The starting design, a 93-residue minibinder, sat against a hexosyltransferase from the tick Amblyomma americanum.

Target sequence: MVERSSEPRLTSRGGWAVIERCRHPLSVLLLVYTAPAGSSRRAVFRDTLMEEVAAQRFNWTAVFFTGRRPAESNVDVWLDQEVDTTGDLVLFPFEDTFAVMSIKFVAAMRWAAENCPVVQHVVKMDDDVLIQPFQVQFTLSRFCACPW

Starting binder sequence: SGDLIIKVEDGKVTVIENDNEEFKVEIEEVDGDTKLTITDPDGDKISFIVLPDNTVKIFDDDDDDDEFEFSLNYIIIRINDDFKLFIFRFFYR

Predicted structure:
């Protein structure tokens, strides 16, 4: 049992659908940083990178992590709707500003540790990055005698 | 472009590849544990405390007690013209 020495109440929204993505053992969790208003980048990421991952039949999943933009209420409304429909977005209760980047990292890593217990590697990346999944998979194979 | 590869083994932190000089890596001992700090070119820092059993605590620069534990074997930072990747070998305890 993991002992929790501090207990910040970082209640995230993403529900059961996001946790379901980590229910199976995974070789890679893509921990993807995104901005509240970044729905177009998220859509491109899903339609390009994750389609290539699927074509390569890699055992990977991606989860997006963002805070809120309460000063722009239409963004928050669209964000809540996206959380409910895509099943791959974790929404933290704090305002997403540049000043909270380290808090965002810690919150996202904690979420992964608590909800994705059978993940071999976590790859943190931004949502506008083009990577080649085969090259990442090859790099990981050099450092791990894992089933994947 | 270039890789920064940091290995964590038996509670020790070793930089085994550093082809990118834009990141600063600081390794210091704190009460028998190892503190690893990675600073990017903009001055942003992420710090890890590595315990003898490879358990790792993460915290930010403001010294808050908001931390959690996981096991870590590698950090690979791969940088090209357009992106940075942070890769963690990760076990939940």
């Amino acid at each position: 049992m993991v002992e929790r020495s501090s207990e910040p109440r970082l209640t995230s929204r993403g529900g059961w659908a996001v946790i379901e993505r980590c229910r199976h053992p995974l070789s890679v969790l893509l921990l993807v940083y995104t901005a509240p208003a970044g729905s177009s980048r998220r859509a491109v990421f899903r339609d390009t990178l994750m389609e290539e991952v699927a074509a390569q039949r890699f055992n990977w999943t991606a989860v997006f992590f963002t805070g809120r933009r309460p000063a722009e209420s239409n963004v928050d409304v669209w964000l809540d709707q996206e959380v409910d429909t895509t099943g791959d977005l974790v929404l933290f209760p704090f305002e997403d500003t540049f000043a909270v980047m380290s808090i965002k990292f810690v919150a996202a890593m904690r979420w992964a540790a608590e909800n994705c217990p059978v993940v071999q590697h976590v790859v943190k990346m931004d949502d506008d990055v083009l990577i080649q999944p085969f090259q990442v998979q090859f790099t990981l194979s050099r450092f791990c005698a894992c089933p994947w | 472009s270039g890789d920064l590869i940091i290995k964590v083994e038996d509670g020790k932190v070793t930089v085994i590849e550093n082809d990118n000089e834009e990141f600063k890596v600081e390794i210091e001992e704190v009460d028998g544990d190892t503190k690893l700090t990675i600073t990017d070119p903009d001055g942003d820092k992420i710090s890890f405390i590595v315990l003898p059993d490879n358990t790792v605590k993460i915290f930010d620069d403001d010294d808050d007690d908001d931390e959690f534990e996981f096991s870590l074997n590698y950090i690979i930072i791969r940088i090209n013209d357009d992106f940075k990747l942070f890769i963690f070998r990760f076990f939940y305890r």

The binder's last strand paired with a target strand through backbone hydrogen bonds from Phe86, Phe88 and Phe90 to Lys124, Val122 and Gln120. Other binder side chains covered the target helix bearing Phe105, Met109 and Arg110, and a second patch around Thr139 and Phe143. Residues numbered above 93 always belong to the target.

Binding was never measured, and every structure and outcome here was computed. Each variant was built on and compared with the incumbent, the best design up to that point.

## Variant 1

Binding of p.Leu85Trp + p.Phe86Trp + p.Phe88Trp + p.Arg93Tyr was predicted to be weaker than the incumbent's. No reliable placement emerged. Leu85, Phe86 and Phe88 had rested on Ile131, Lys124 and Phe105, respectively, so three bulky indoles may have crowded the pairing strand.

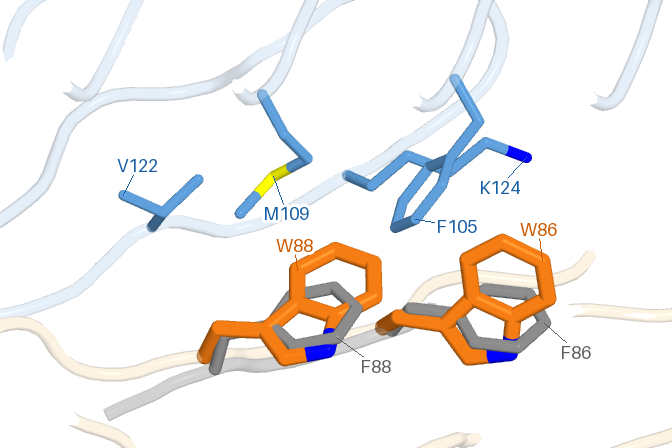
Binder edits p.Phe88Trp and p.Phe86Trp beside target Phe105, Met109, Val122 and Lys124, with old side chains gray, new ones orange and target residues blue. Each close-up shows one of several predicted models, with close polar atoms joined by dashes; a bond that most other predictions lack is treated as absent in the text.

## Variant 2

With p.Phe86Trp + p.Phe90Tyr, predicted engagement held steady. Both new rings preserved the backbone bonds, Trp86 still lying on Lys124 and Tyr90 on Met109, Ala113 and Val122. Tryptophan at 86 was therefore tolerable, but neither edit was retained.

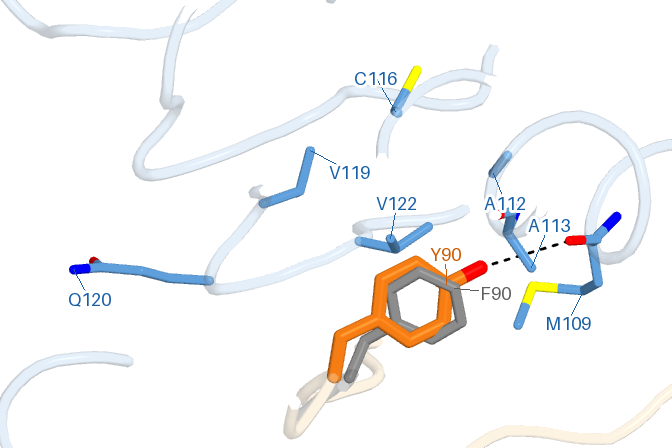
Binder edit p.Phe90Tyr near target Met109, Ala113 and Val122.

## Variant 3

For p.Phe68Gln + p.Asp82Leu + p.Leu85Asp + p.Arg93Lys, the computed change in binding was a large decrease. The binder's position became uncertain. Phe68 had covered Val106, Met109, Arg110 and Ala113, and Leu85 had touched Ile131. Polar replacements plausibly suited these largely hydrophobic surfaces poorly; the other two positions had lacked stable contacts.

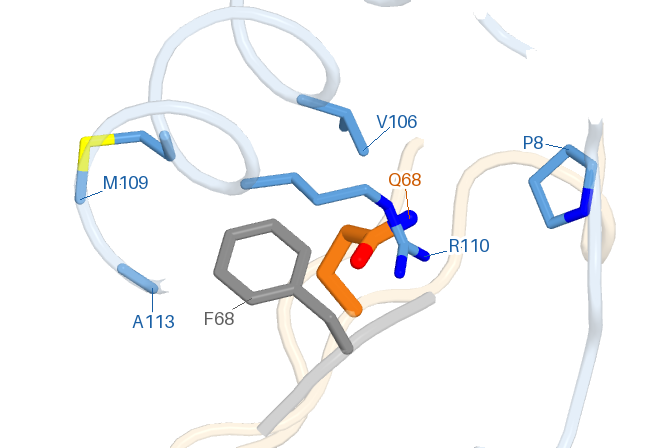
Binder edit p.Phe68Gln, overlaid on the earlier design's pose, near target Val106, Met109, Arg110 and Ala113.

## Variant 4

Carrying p.Glu67Asp + p.Arg78His + p.Phe86Arg + p.Phe90Ile, the design was predicted to be a far inferior binder. It found no dependable pose. The edits had removed two rings from the pairing strand, put a positive charge beside Lys124 and replaced the arginine bonded to Thr139, leaving no single cause identifiable.

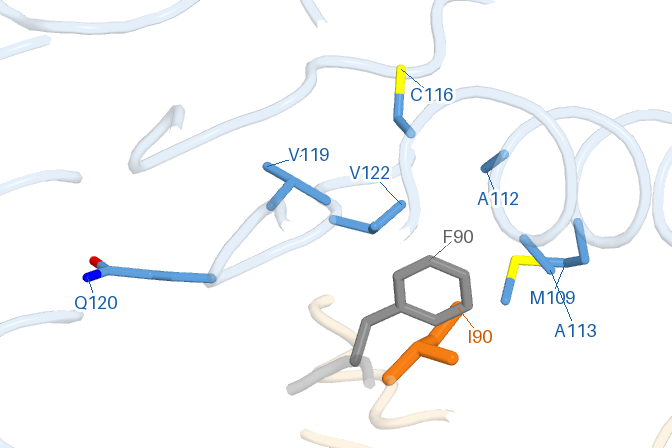
Binder edit p.Phe90Ile near target Met109, Ala113 and Val122.

## Variant 5

The modelled interface of p.Ile58Val + p.Phe83Leu was about as good as the incumbent's. Val58 still reached Phe105, while Leu83 kept Val129 but lost Ile131. These smaller hydrophobic residues apparently sufficed, but the starting design stayed.

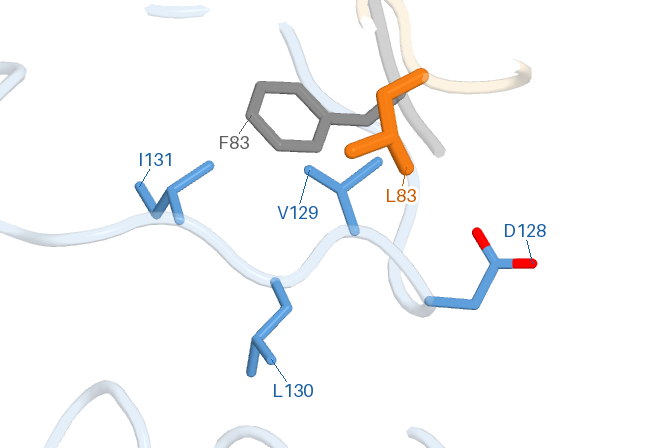
Binder edit p.Phe83Leu beside target Val129 and Ile131.

## Variant 6

Binding of p.Ile58Met + p.Phe83Tyr was predicted to be far stronger. Where Ile58 had met only Phe105, the longer, flexible methionine also reached Val106 and Met109. Tyr83 kept the contacts with Val129 and Ile131. Fuller coverage of the helix was a plausible explanation, although neither edit was tested alone. This variant became the incumbent.

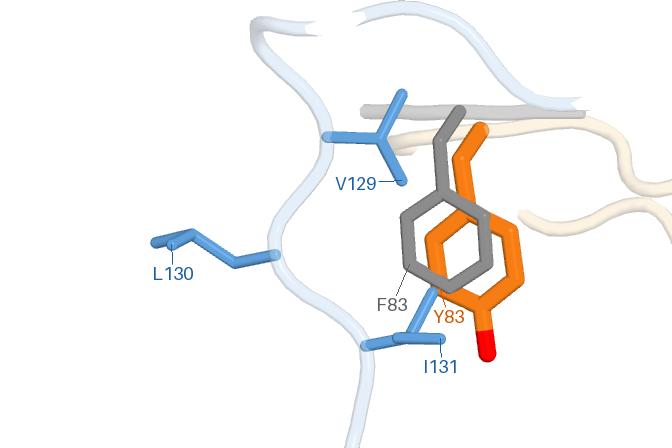
Binder edit p.Phe83Tyr beside target Val129 and Ile131.

## Variant 7

With p.Phe59Tyr + p.Phe88Gly, predicted engagement weakened. Position 59 only grazed Val106 with either ring. Gly88, however, gave up the packing on Phe105 and Met109 and the backbone bond to Val122. Glycine probably left a cavity and loosened the strand.

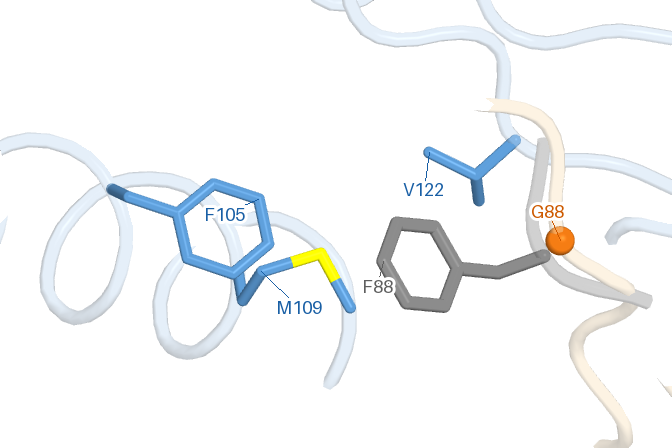
Binder edit p.Phe88Gly near target Phe105, Met109 and Val122.

## Variant 8

For p.Asp66Glu + p.Tyr74Phe, computed binding was essentially unchanged. Glu66 kept the salt bridge to Arg110 but lost a backbone bond to it, while Phe74 settled against Phe143, which the tyrosine had only brushed. These differences may have cancelled, and the incumbent remained.

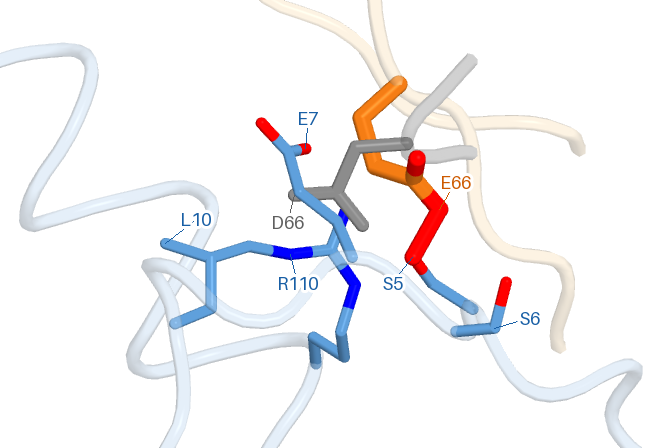
Binder edit p.Asp66Glu near target Leu10 and Arg110.

## Variant 9

With p.Arg78Val + p.Phe90Val installed, the design was expected to bind far less well. Val78 lost the hydrogen bond to Thr139, and Val90 scarcely reached Met109 and Val122, also losing the backbone bond to Gln120. The binder shifted, and Met58 left Val106 and Met109. Valine was probably too short at one or both sites.

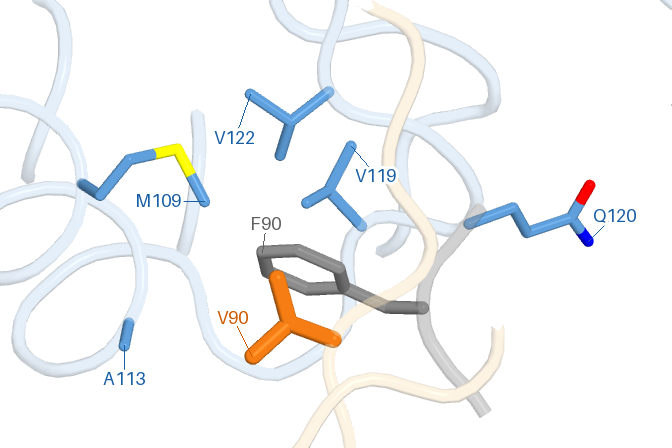
Binder edit p.Phe90Val near target Met109, Gln120 and Val122.

## Variant 10

The interface of p.Tyr74Arg + p.Arg89Ser was predicted to be better than the incumbent's. Arg74 hydrogen-bonded to the backbone of Trp148. Ser89 traded the arginine's packing on His121, Cys144 and Cys146 for a hydrogen bond to His121. The binder shifted, moving Arg78 from Thr139 to Phe143, so the gain may have reflected the new seating as much as either bond. Both edits were carried forward.

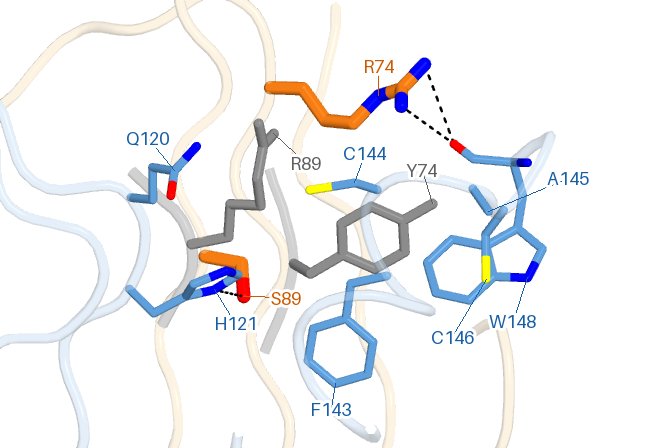
Binder edits p.Arg89Ser and p.Tyr74Arg near target His121, Phe143, Cys146 and Trp148.

## Variant 11

Binding of p.Phe68Glu + p.Tyr92Ile was predicted to be much weaker. No trustworthy complex emerged. Glutamate placed a charge where Phe68 had covered Val106, Met109 and Ala113, and isoleucine replaced a tyrosine bonded to the Pro117 backbone. As in variant 3, polarity at 68 was a suspect, though again not isolated.

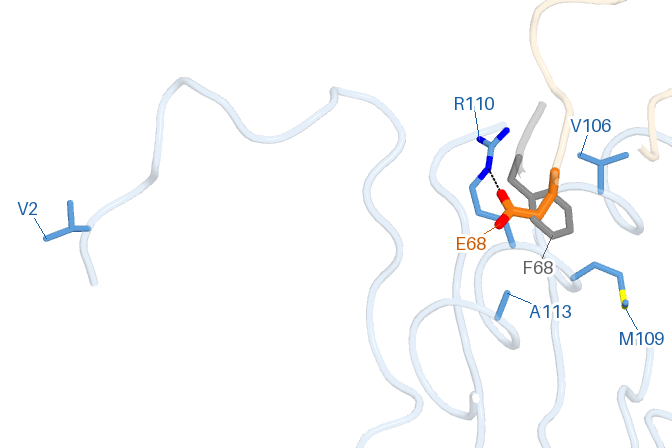
Binder edit p.Phe68Glu near target Val106, Met109, Arg110 and Ala113.

## Variant 12

With p.Ile5Val + p.Asp63Asn + p.Phe68Val + p.Arg78His, predicted engagement strengthened. Val68 kept only Met109 and Arg110, suggesting that a small nonpolar residue sufficed there. Position 5 moved from Trp148 to Phe143, which His78 touched as the arginine had. Asn63 lost a salt bridge to target Arg9, while binder Glu17 gained one to Arg142 and Phe70 picked up Met109. These mixed changes did not clearly explain the gain. All four edits entered the incumbent.

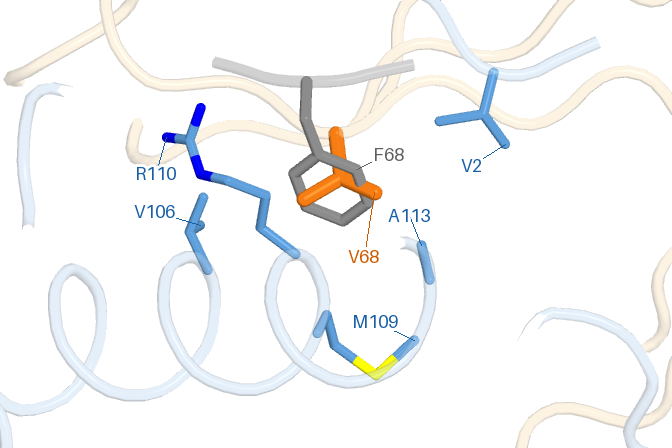
Binder edit p.Phe68Val near target Val106, Met109, Arg110 and Ala113.

## Variant 13

For p.Ser71Thr + p.Phe86Ile, computed binding scarcely changed. Position 71 stayed clear of the target. Ile86 lost Phe105 but kept both the packing and the backbone bond with Lys124, so a ring seemed dispensable there. Neither edit was adopted.

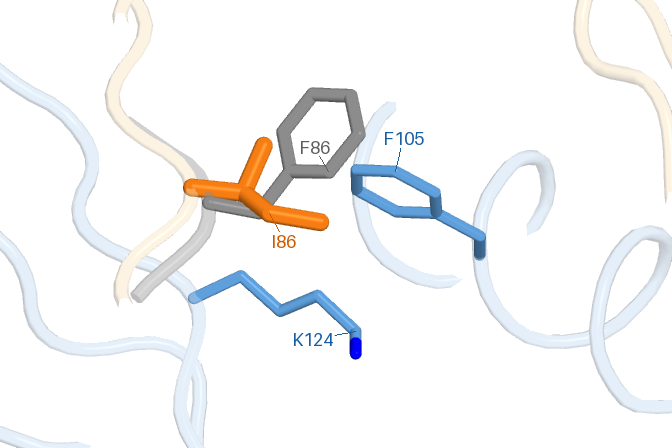
Binder edit p.Phe86Ile beside target Phe105 and Lys124.

## Variant 14

Carrying p.Asp65Glu + p.Glu69Pro, the design was predicted to be a much poorer binder. Neither original residue had held a stable target contact. Pro69 touched Ala113, but the binder shifted, separating Val68 from Met109 and Phe86 from Phe105. Proline, rigid and lacking an amide hydrogen, may have distorted the strand carrying Val68 and Phe70.

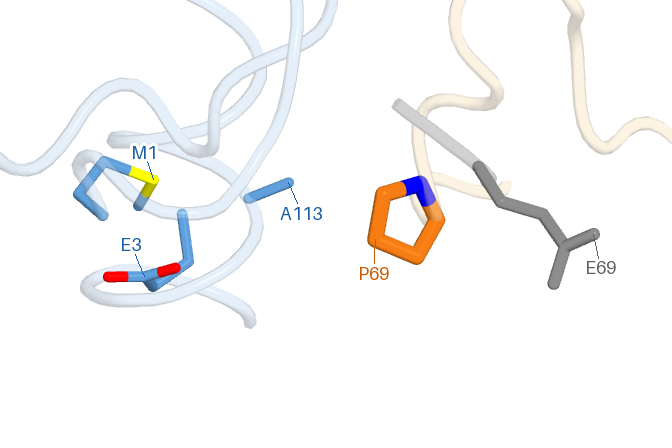
Binder edit p.Glu69Pro near target Ala113.

## Variant 15

The modelled interface of p.Asn80Gln + p.Phe86His was far worse than the incumbent's. Gln80 almost lost Thr139, against which the asparagine had rested. His86 held Lys124 but lost Phe105, as the tolerated isoleucine had, so that loss alone was an unlikely cause. Histidine's polarity or the longer glutamine may have mattered, and binder Glu17 and Tyr83 also lost their bonds to Arg142 and Gln135.

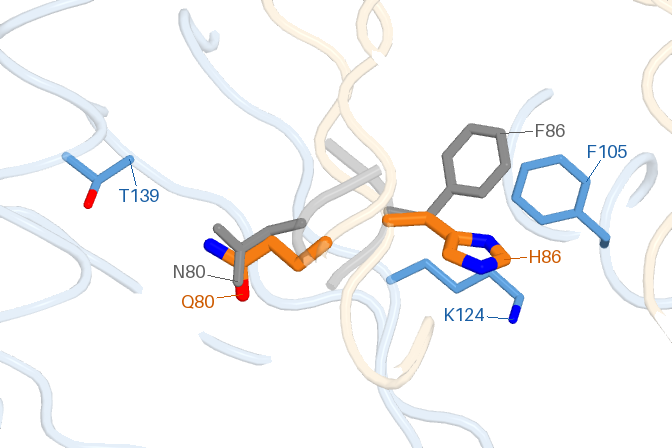
Binder edits p.Phe86His and p.Asn80Gln near target Phe105, Lys124 and Thr139.

## The resulting design

Variant 12 was the best overall, with a confidently modelled interface and far better predicted binding than the start. It carried p.Ile5Val + p.Ile58Met + p.Asp63Asn + p.Phe68Val + p.Tyr74Arg + p.Arg78His + p.Phe83Tyr + p.Arg89Ser.

Final binder sequence: SGDLVIKVEDGKVTVIENDNEEFKVEIEEVDGDTKLTITDPDGDKISFIVLPDNTVKMFDDDNDDDEVEFSLNRIIIHINDDYKLFIFSFFYR

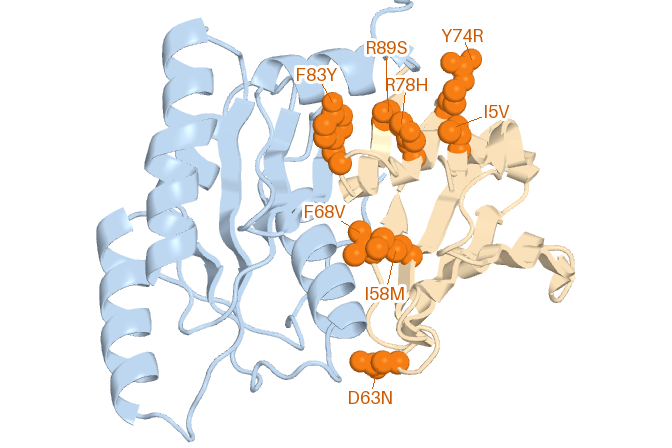
The whole final complex, with the target pale blue, the binder pale orange and side chains differing from the start as orange spheres.

## What the target asked of a binder

The predictions favored a binder strand paired with target Gln120, Val122 and Lys124, bearing phenylalanine at 88, phenylalanine or tyrosine at 90, and a hydrophobic residue at 86. They also favored nonpolar cover for Phe105 and Met109, with methionine at binder position 58, valine or phenylalanine at 68, and Phe70 alongside. On the other side, binder Val5, Ile76 and His78 surrounded Phe143, Leu85 and Ile87 lay on Val123, and Tyr83 covered Ile131.

Polar contacts completed the preferred interface: binder acids faced Arg110 and Arg142, Ser89 bonded to His121, and Tyr92 bonded to the Pro117 backbone.

The predictions disfavored variants with glycine at 88, valine or isoleucine at 90, polar residues at 68, 85 or 86, proline at 69, or several tryptophans together on the pairing strand. Because every variant combined edits, each of these preferences remained an inference.